The starting design was a nanobody that sat against a mostly helical face of a PRD domain-containing protein from Atopobiaceae, leaning on CDR3 with help from CDR1 and the framework. All structures and outcomes here were computed, not measured.

Target: MERDELDERIEVLRSCGFVDDAQARELEGMAEALVRECGVSRESEVLATLVTHVAAALRRVREGEPITPLAPETLQDVRESPVYEEALRIQRELLDIISTELPDAEKDFVLVHVGGLLLSQANE

Starting nanobody: QVQLQESGGGLVQSGGSLRLSCAASRNLNDLLWAGWYRQAPGNQRELVASITSGGTTDYVDSVKGRFTISRDIAENTVYLQMNSLNPEDTAVYYCKGFWREGGDPDFYWGKGTQVTVSS

The predicted pose of the binder on its target:
Amino acid sequence: MERDELDERIEVLRSCGFVDDAQARELEGMAEALVRECGVSRESEVLATLVTHVAAALRRVREGEPITPLAPETLQDVRESPVYEEALRIQRELLDIISTELPDAEKDFVLVHVGGLLLSQANE
Amino acid sequence: QVQLQESGGGLVQSGGSLRLSCAASRNLNDLLWAGWYRQAPGNQRELVASITSGGTTDYVDSVKGRFTISRDIAENTVYLQMNSLNPEDTAVYYCKGFWREGGDPDFYWGKGTQVTVSS
Repeated sequence: MERDELDERIEVLRSCGFVDDAQARELEGMAEALVRECGVSRESEVLATLVTHVAAALRRVREGEPITPLAPETLQDVRESPVYEEALRIQRELLDIISTELPDAEKDFVLVHVGGLLLSQANE
Repeated sequence: QVQLQESGGGLVQSGGSLRLSCAASRNLNDLLWAGWYRQAPGNQRELVASITSGGTTDYVDSVKGRFTISRDIAENTVYLQMNSLNPEDTAVYYCKGFWREGGDPDFYWGKGTQVTVSS
């Protein structure tokens, strides 16, 4: 049976204990939203990286292991990006799909990844 | 950055055995998951065996009871023991690993090793 690489990545993340079954379905929903909202291919490496990052964030929250926040300069660069408003809207949509409340530092990383994904489509 | 190098492939008669090795450039203590994939000509690459850091293994039905995945932390190597080989097992075999990083974990592929099973 043929399996695309993104589905396989989510299964590996589940088998490693980063996410449970419900969270794996949330990651699938998140990926589908990104494909729809950003026009990204399911084969996109940037999409796969974002999926892996969110899975790792879910594990960090469960284990009480905070991530180091983004530098203020990096956050300012994102706010000045031409994709900022679209990235913020999409980030909020993704966070609504994920039932776990992520800390602000993790939300900021999701925003940066979404911004990067949008910029990667502009360069295709 | 992790480099993976497979070895142990070759030509073997039907019913024979081979042991594949996947040598990692990085410590297996940080390995979260490893898998062996294979790709026969004209087919997509398929996962055939996997192992988690906790030691849980999984296999596709076509290799259950014949293949065994294992790892040796001291050797920084993941293994695939392949017994009772048949010509349908002929493929390039690839190692894939998932490593803990300082930030997000990441996946790495080996370069592959050819296994050819003659009738």

Numbering runs sequentially along each chain, not by an antibody scheme. The binder's Leu32, Trp33, Phe98, Pro105 and Phe107 covered a hydrophobic patch formed by target Val12, Leu13, Cys16 and Phe18 and bordered by Arg9 and Thr52. Binder Tyr37 hydrogen-bonded to target Glu8, while binder Asp104 engaged target His53 and Arg60. Each trial was built on the best design so far, the incumbent.

Trial 1 put asparagine in place of both Gly103, which grazed target Arg60, and Asp106, which had no lasting contact. Predicted binding went up, and the pair was carried forward. Asn103 made a backbone hydrogen bond to target Arg60 and rested against Ile67, plausibly anchoring the loop, while Asn106 stayed out of contact.

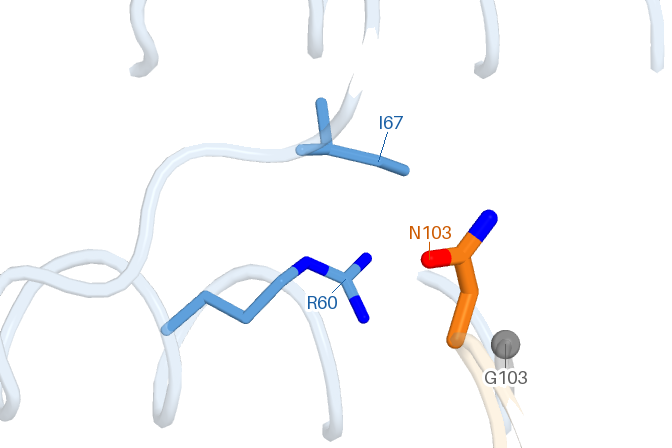
Asparagine (orange) in place of Gly103 (gray), with target Arg60 and Ile67 (blue). Only one of the repeated predictions is pictured each time, with dashes for its possible hydrogen bonds; the text counts only contacts that most of the models share.

Trial 2 put threonine in place of Leu32, which lay against target Phe18, and serine in place of Asp104, which hydrogen-bonded to target His53 and formed a salt bridge with Arg60. The complex was predicted to bind much less tightly than the incumbent. Thr32 met target Cys16 instead, and Ser104 found no steady partner. Losing the carboxylate probably hurt, though either replacement could have contributed.

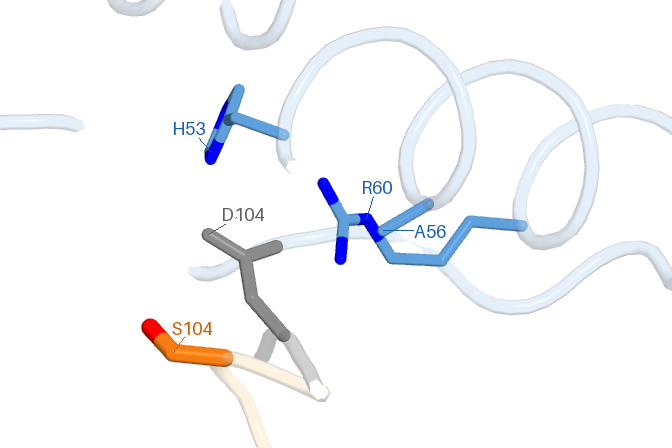
Serine in place of Asp104, with target His53, Ala56 and Arg60.

Trial 3 tested valine in place of Asp104, the partner of target His53 and Arg60, on its own. The call on predicted binding was unfavorable. Val104 nestled against target Thr52 and His53, but nonpolar contact apparently could not repay the lost hydrogen bond and salt bridge.

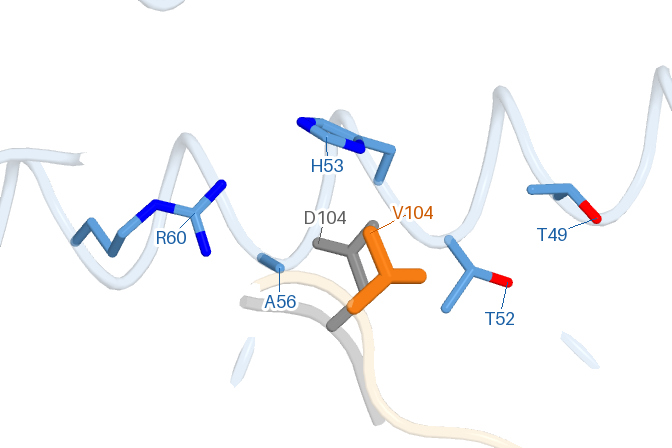
Valine in place of Asp104, with target Thr49, Thr52, His53, Ala56 and Arg60.

Trial 4 combined serine in place of Asn29, which was off the interface, with glycine in place of Asn103, which touched target Arg60 and Ile67. I'd call the pair a loser for predicted binding. Neither new residue kept hold of the target, making the contacts lost at position 103 the likelier cause.

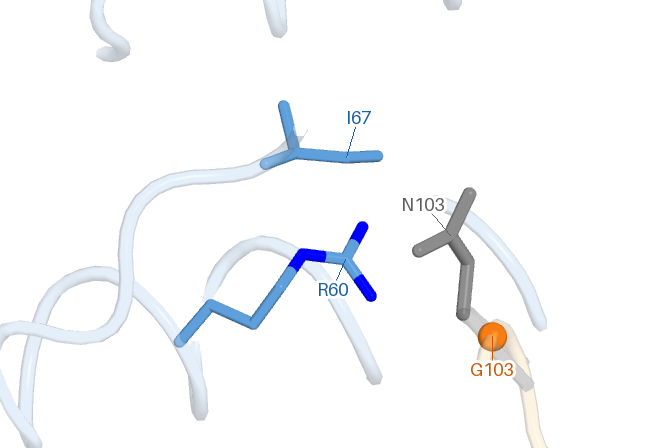
Glycine in place of Asn103, with target Arg60 and Ile67.

Trial 5 put methionine in place of Leu32, beside target Phe18, and tyrosine in place of Phe107, which lay across target Arg9 and Val12. Relative to the incumbent, this seemed to strongly disfavor the modelled complex. Both new side chains kept the old partners, so the contacts neither explained the drop nor singled out a culprit.

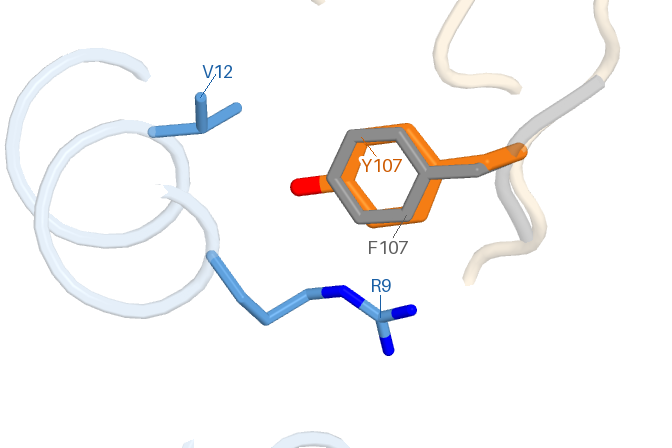
Tyrosine in place of Phe107, with target Arg9 and Val12.

Trial 6 paired lysine in place of Arg100, which had no regular target partner, with glycine in place of Asn103, the neighbor of target Arg60 and Ile67. The direction of predicted binding was downward. Lys100 added no contact and Gly103 only brushed target Arg60, again casting suspicion on position 103.

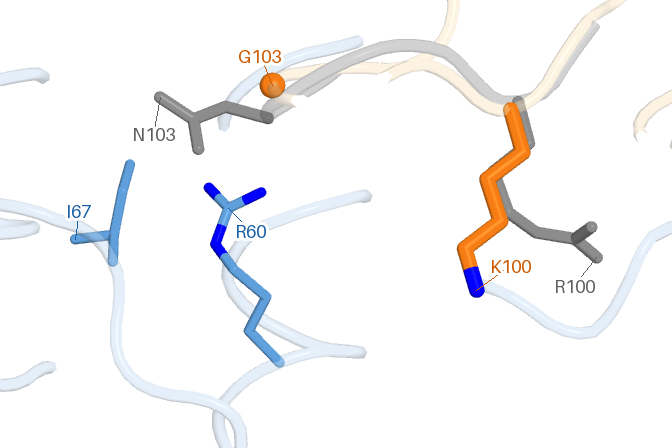
Glycine in place of Asn103 and lysine in place of Arg100, with target Arg60 and Ile67.

Trial 7 put threonine in place of Trp33, which covered target Val12 and Cys16, and glutamine in place of Phe107, which covered target Arg9 and Val12. This variant was computed to bind far less tightly than the incumbent. Thr33 reached only target Cys16, which binder Phe98 no longer touched, and Gln107 skimmed target Arg9. A new salt bridge from binder Arg45 to target Glu5 apparently could not offset stripping the aromatic rings from a hydrophobic surface.

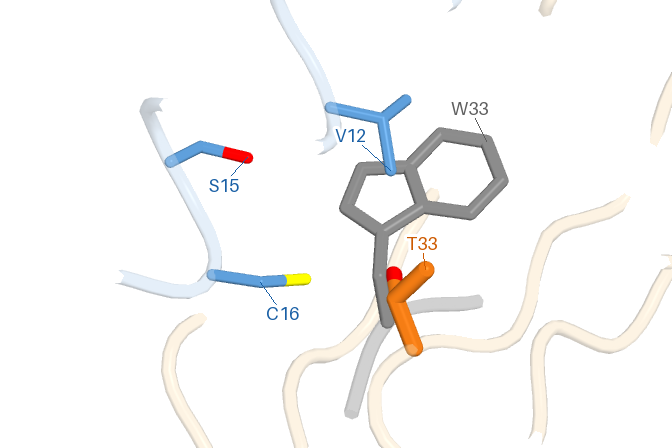
Threonine in place of Trp33, with target Val12, Ser15 and Cys16.

Trial 8 evaluated isoleucine in place of Phe98, whose ring sat against target Leu13, Cys16 and Phe18. The call on predicted binding was neutral, and the incumbent stayed. Ile98 leaned on target Val12 instead, while binder Phe107 lost that contact. The ring at 98 therefore looked replaceable by another hydrophobic group.

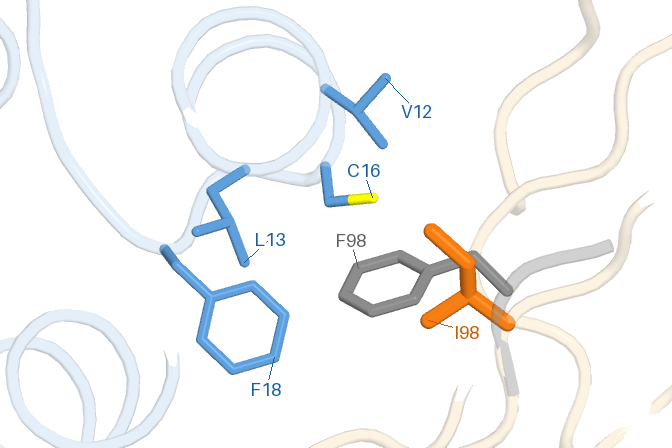
Isoleucine in place of Phe98, with target Val12, Leu13, Cys16 and Phe18.

Trial 9 made just one replacement, glycine in place of Asn103, which contacted target Arg60 and Ile67. I'd call it a loser for expected binding. Gly103 scarcely reached target Arg60, and binder Pro105 came off target Thr52. This isolated the value of Asn103, which may have both supplied contact and steadied a loop that glycine left flexible.

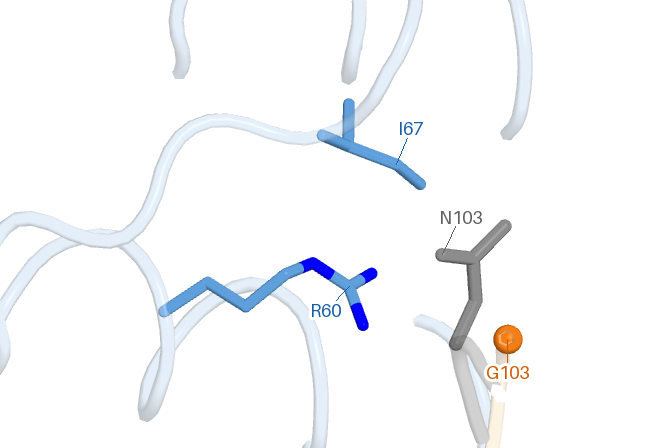
Glycine in place of Asn103, alongside target Arg60 and Ile67.

Trial 10 put leucine in place of Phe107, which rested on target Arg9 and Val12. Relative to the incumbent, the prediction disfavored complex formation. Leu107 lost target Val12 and only grazed Arg9, suggesting that this spot needed the reach and broad face of a ring as well as hydrophobicity.

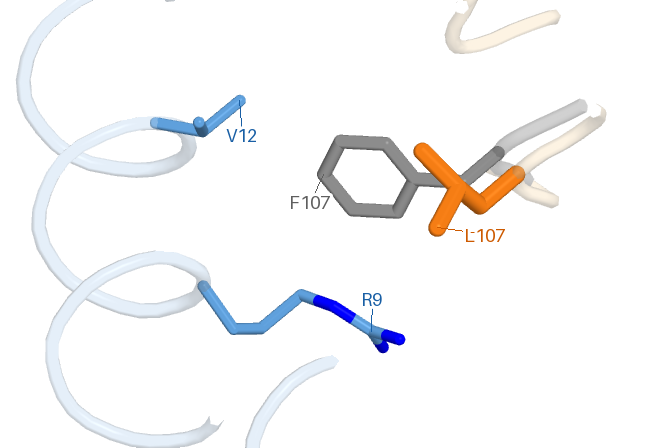
Leucine in place of Phe107, with target Arg9 and Val12.

Trial 11 combined alanine in place of Trp33, over target Val12 and Cys16, with leucine in place of Phe98, against target Leu13, Cys16 and Phe18. Predicted binding went steeply downward. Both smaller residues made only glancing contact, and binder Tyr37 lost its hydrogen bond to target Glu8. Shrinking both probably left the patch underfilled, though their shares could not be separated.

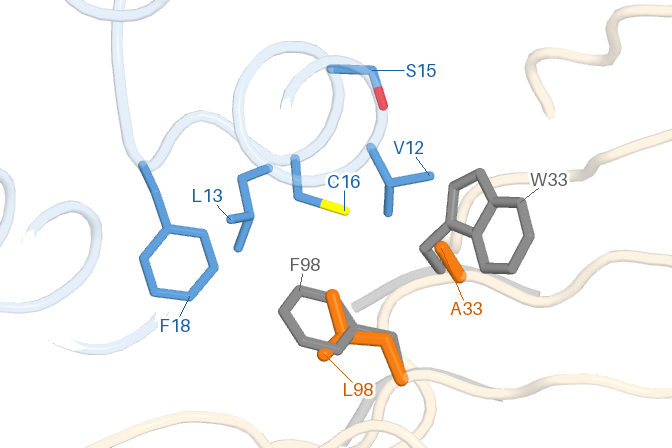
Leucine in place of Phe98 and alanine in place of Trp33, with target Val12, Leu13, Ser15, Cys16 and Phe18.

Trial 12 put serine in place of Thr56, which had no persistent contact, and tryptophan in place of Phe107, on target Arg9 and Val12. The variant was predicted to bind more tightly than the incumbent and succeeded it. Trp107 kept those partners and hydrogen-bonded to target Thr52, as an indole NH can and a phenyl ring cannot. That made it the likelier contributor, although it was not tested alone. Binder Lys96 gained a salt bridge to target Glu5 while approaching the like-charged Arg9, and binder Trp109 also met Glu5. Packing was lost between binder Trp33 and target Cys16, and between binder Tyr37 and target Glu8.

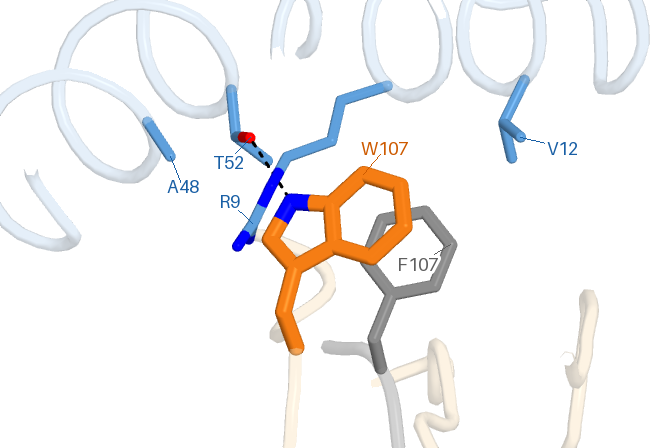
Tryptophan in place of Phe107, with target Arg9, Val12, Ala48 and Thr52.

Trial 13 evaluated tyrosine in place of Phe98, by then touching target Val12, Leu13, Cys16 and Thr52, together with glutamate in place of Asp104, which met target His53, Ala56 and Arg60. The call on predicted binding was strongly unfavorable. No reliable placement of the binder emerged, so there were no contacts to interpret. A buried hydroxyl or an overlong acidic side chain might have been responsible.

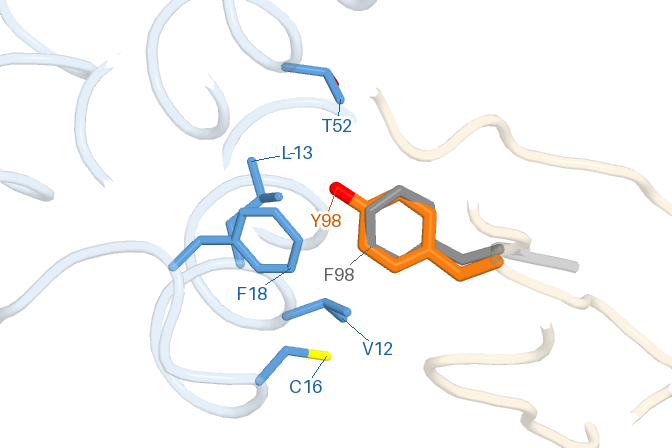
Tyrosine in place of Phe98, with target Val12, Leu13, Cys16, Phe18 and Thr52.

Trial 14 put threonine in place of Pro105, which was tucked against target Phe18 and Thr52. I'd call this a heavy loser for predicted binding. The binder's position on the target became uncertain. Proline had probably both filled a nonpolar niche and held CDR3 in shape.

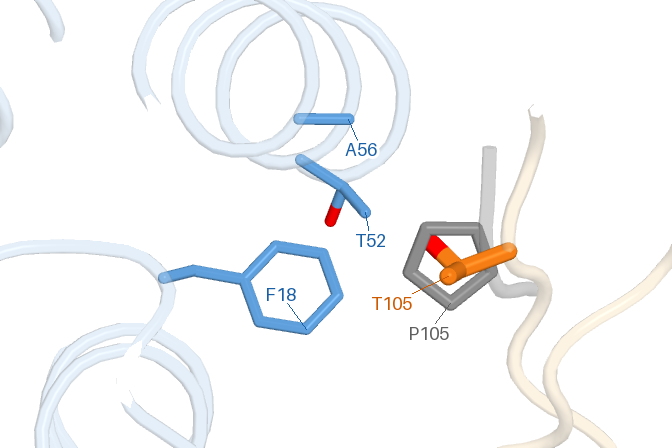
Threonine in place of Pro105, with target Phe18, Thr52 and Ala56.

Trial 15 put isoleucine in place of Phe98, on the target's hydrophobic patch, and lysine in place of Trp107, which engaged target Arg9, Val12 and Thr52. Relative to the incumbent, the pair seemed to greatly disfavor the computed complex, leaving no trustworthy arrangement. Since isoleucine had been tolerated earlier, I suspected the lysine, which removed the ring and could have put positive charge near target Arg9.

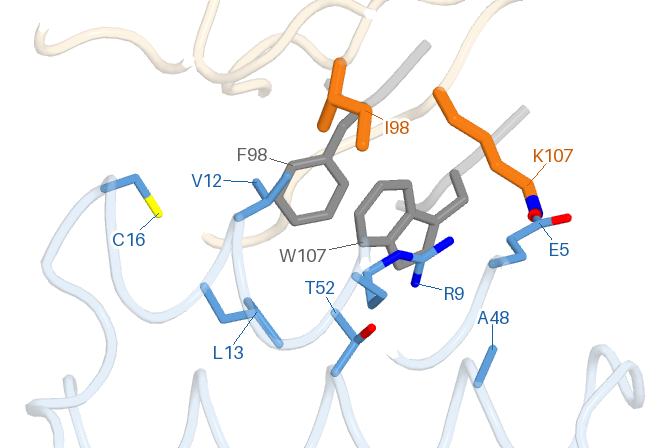
Lysine in place of Trp107 and isoleucine in place of Phe98, with target residues including Arg9, Val12, Leu13 and Thr52.

Trial 16 put leucine in place of Phe98, which contacted target Val12, Leu13, Cys16 and Thr52. Predicted binding moved upward, and the replacement was kept. Leu98 only lightly touched target Val12, Leu13 and Cys16, but binder Trp107 gained packing against target Leu13 and Thr52. The smaller neighbor may have let the indole settle in. Leucine had fared differently in trial 11, but that variant lacked both Trp33 and Trp107.

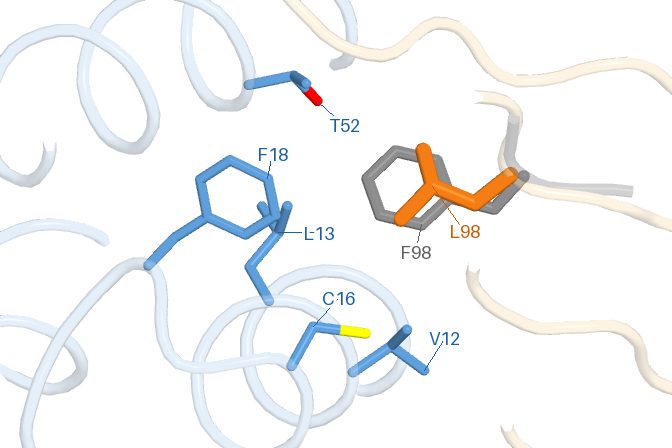
Leucine in place of Phe98, with target Val12, Leu13, Cys16 and Phe18.

That design was the best overall, with far better predicted binding than the start. It carried the new residues Ser56, Leu98, Asn103, Asn106 and Trp107.

Final nanobody: QVQLQESGGGLVQSGGSLRLSCAASRNLNDLLWAGWYRQAPGNQRELVASITSGGSTDYVDSVKGRFTISRDIAENTVYLQMNSLNPEDTAVYYCKGLWREGNDPNWYWGKGTQVTVSS

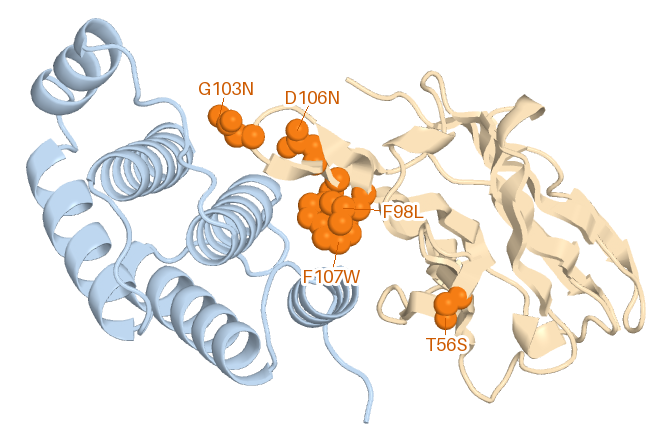
The final complex, with the target pale blue, the binder pale orange and side chains that differ from the start as orange spheres.

For this target, the predictions favored an interface carried by CDR3. Binder position 107 suited a large aromatic, with tryptophan in the best design covering target Arg9, Val12 and Leu13 and hydrogen-bonding to Thr52. Beside that tryptophan, leucine was preferred to phenylalanine at 98. Along the loop, the favored residues were Asn103 against target Arg60 and Ile67, Asp104 for target His53 and Arg60, and Pro105 on target Phe18 and Thr52.

Binder Leu32 and Trp33 looked worth keeping over the hydrophobic patch, although each was only changed alongside another residue. Binder Tyr37, Lys96 and Trp109 supplied polar partners for target Glu8, Glu5 and Glu45, respectively, but were never varied, and binder Ser56 and Asn106 may have been passengers. The predictions argued against glycine at 103, losing the aspartate at 104 or the proline at 105, giving up the ring at 107, and shrinking several of the aromatic side chains over the patch at once.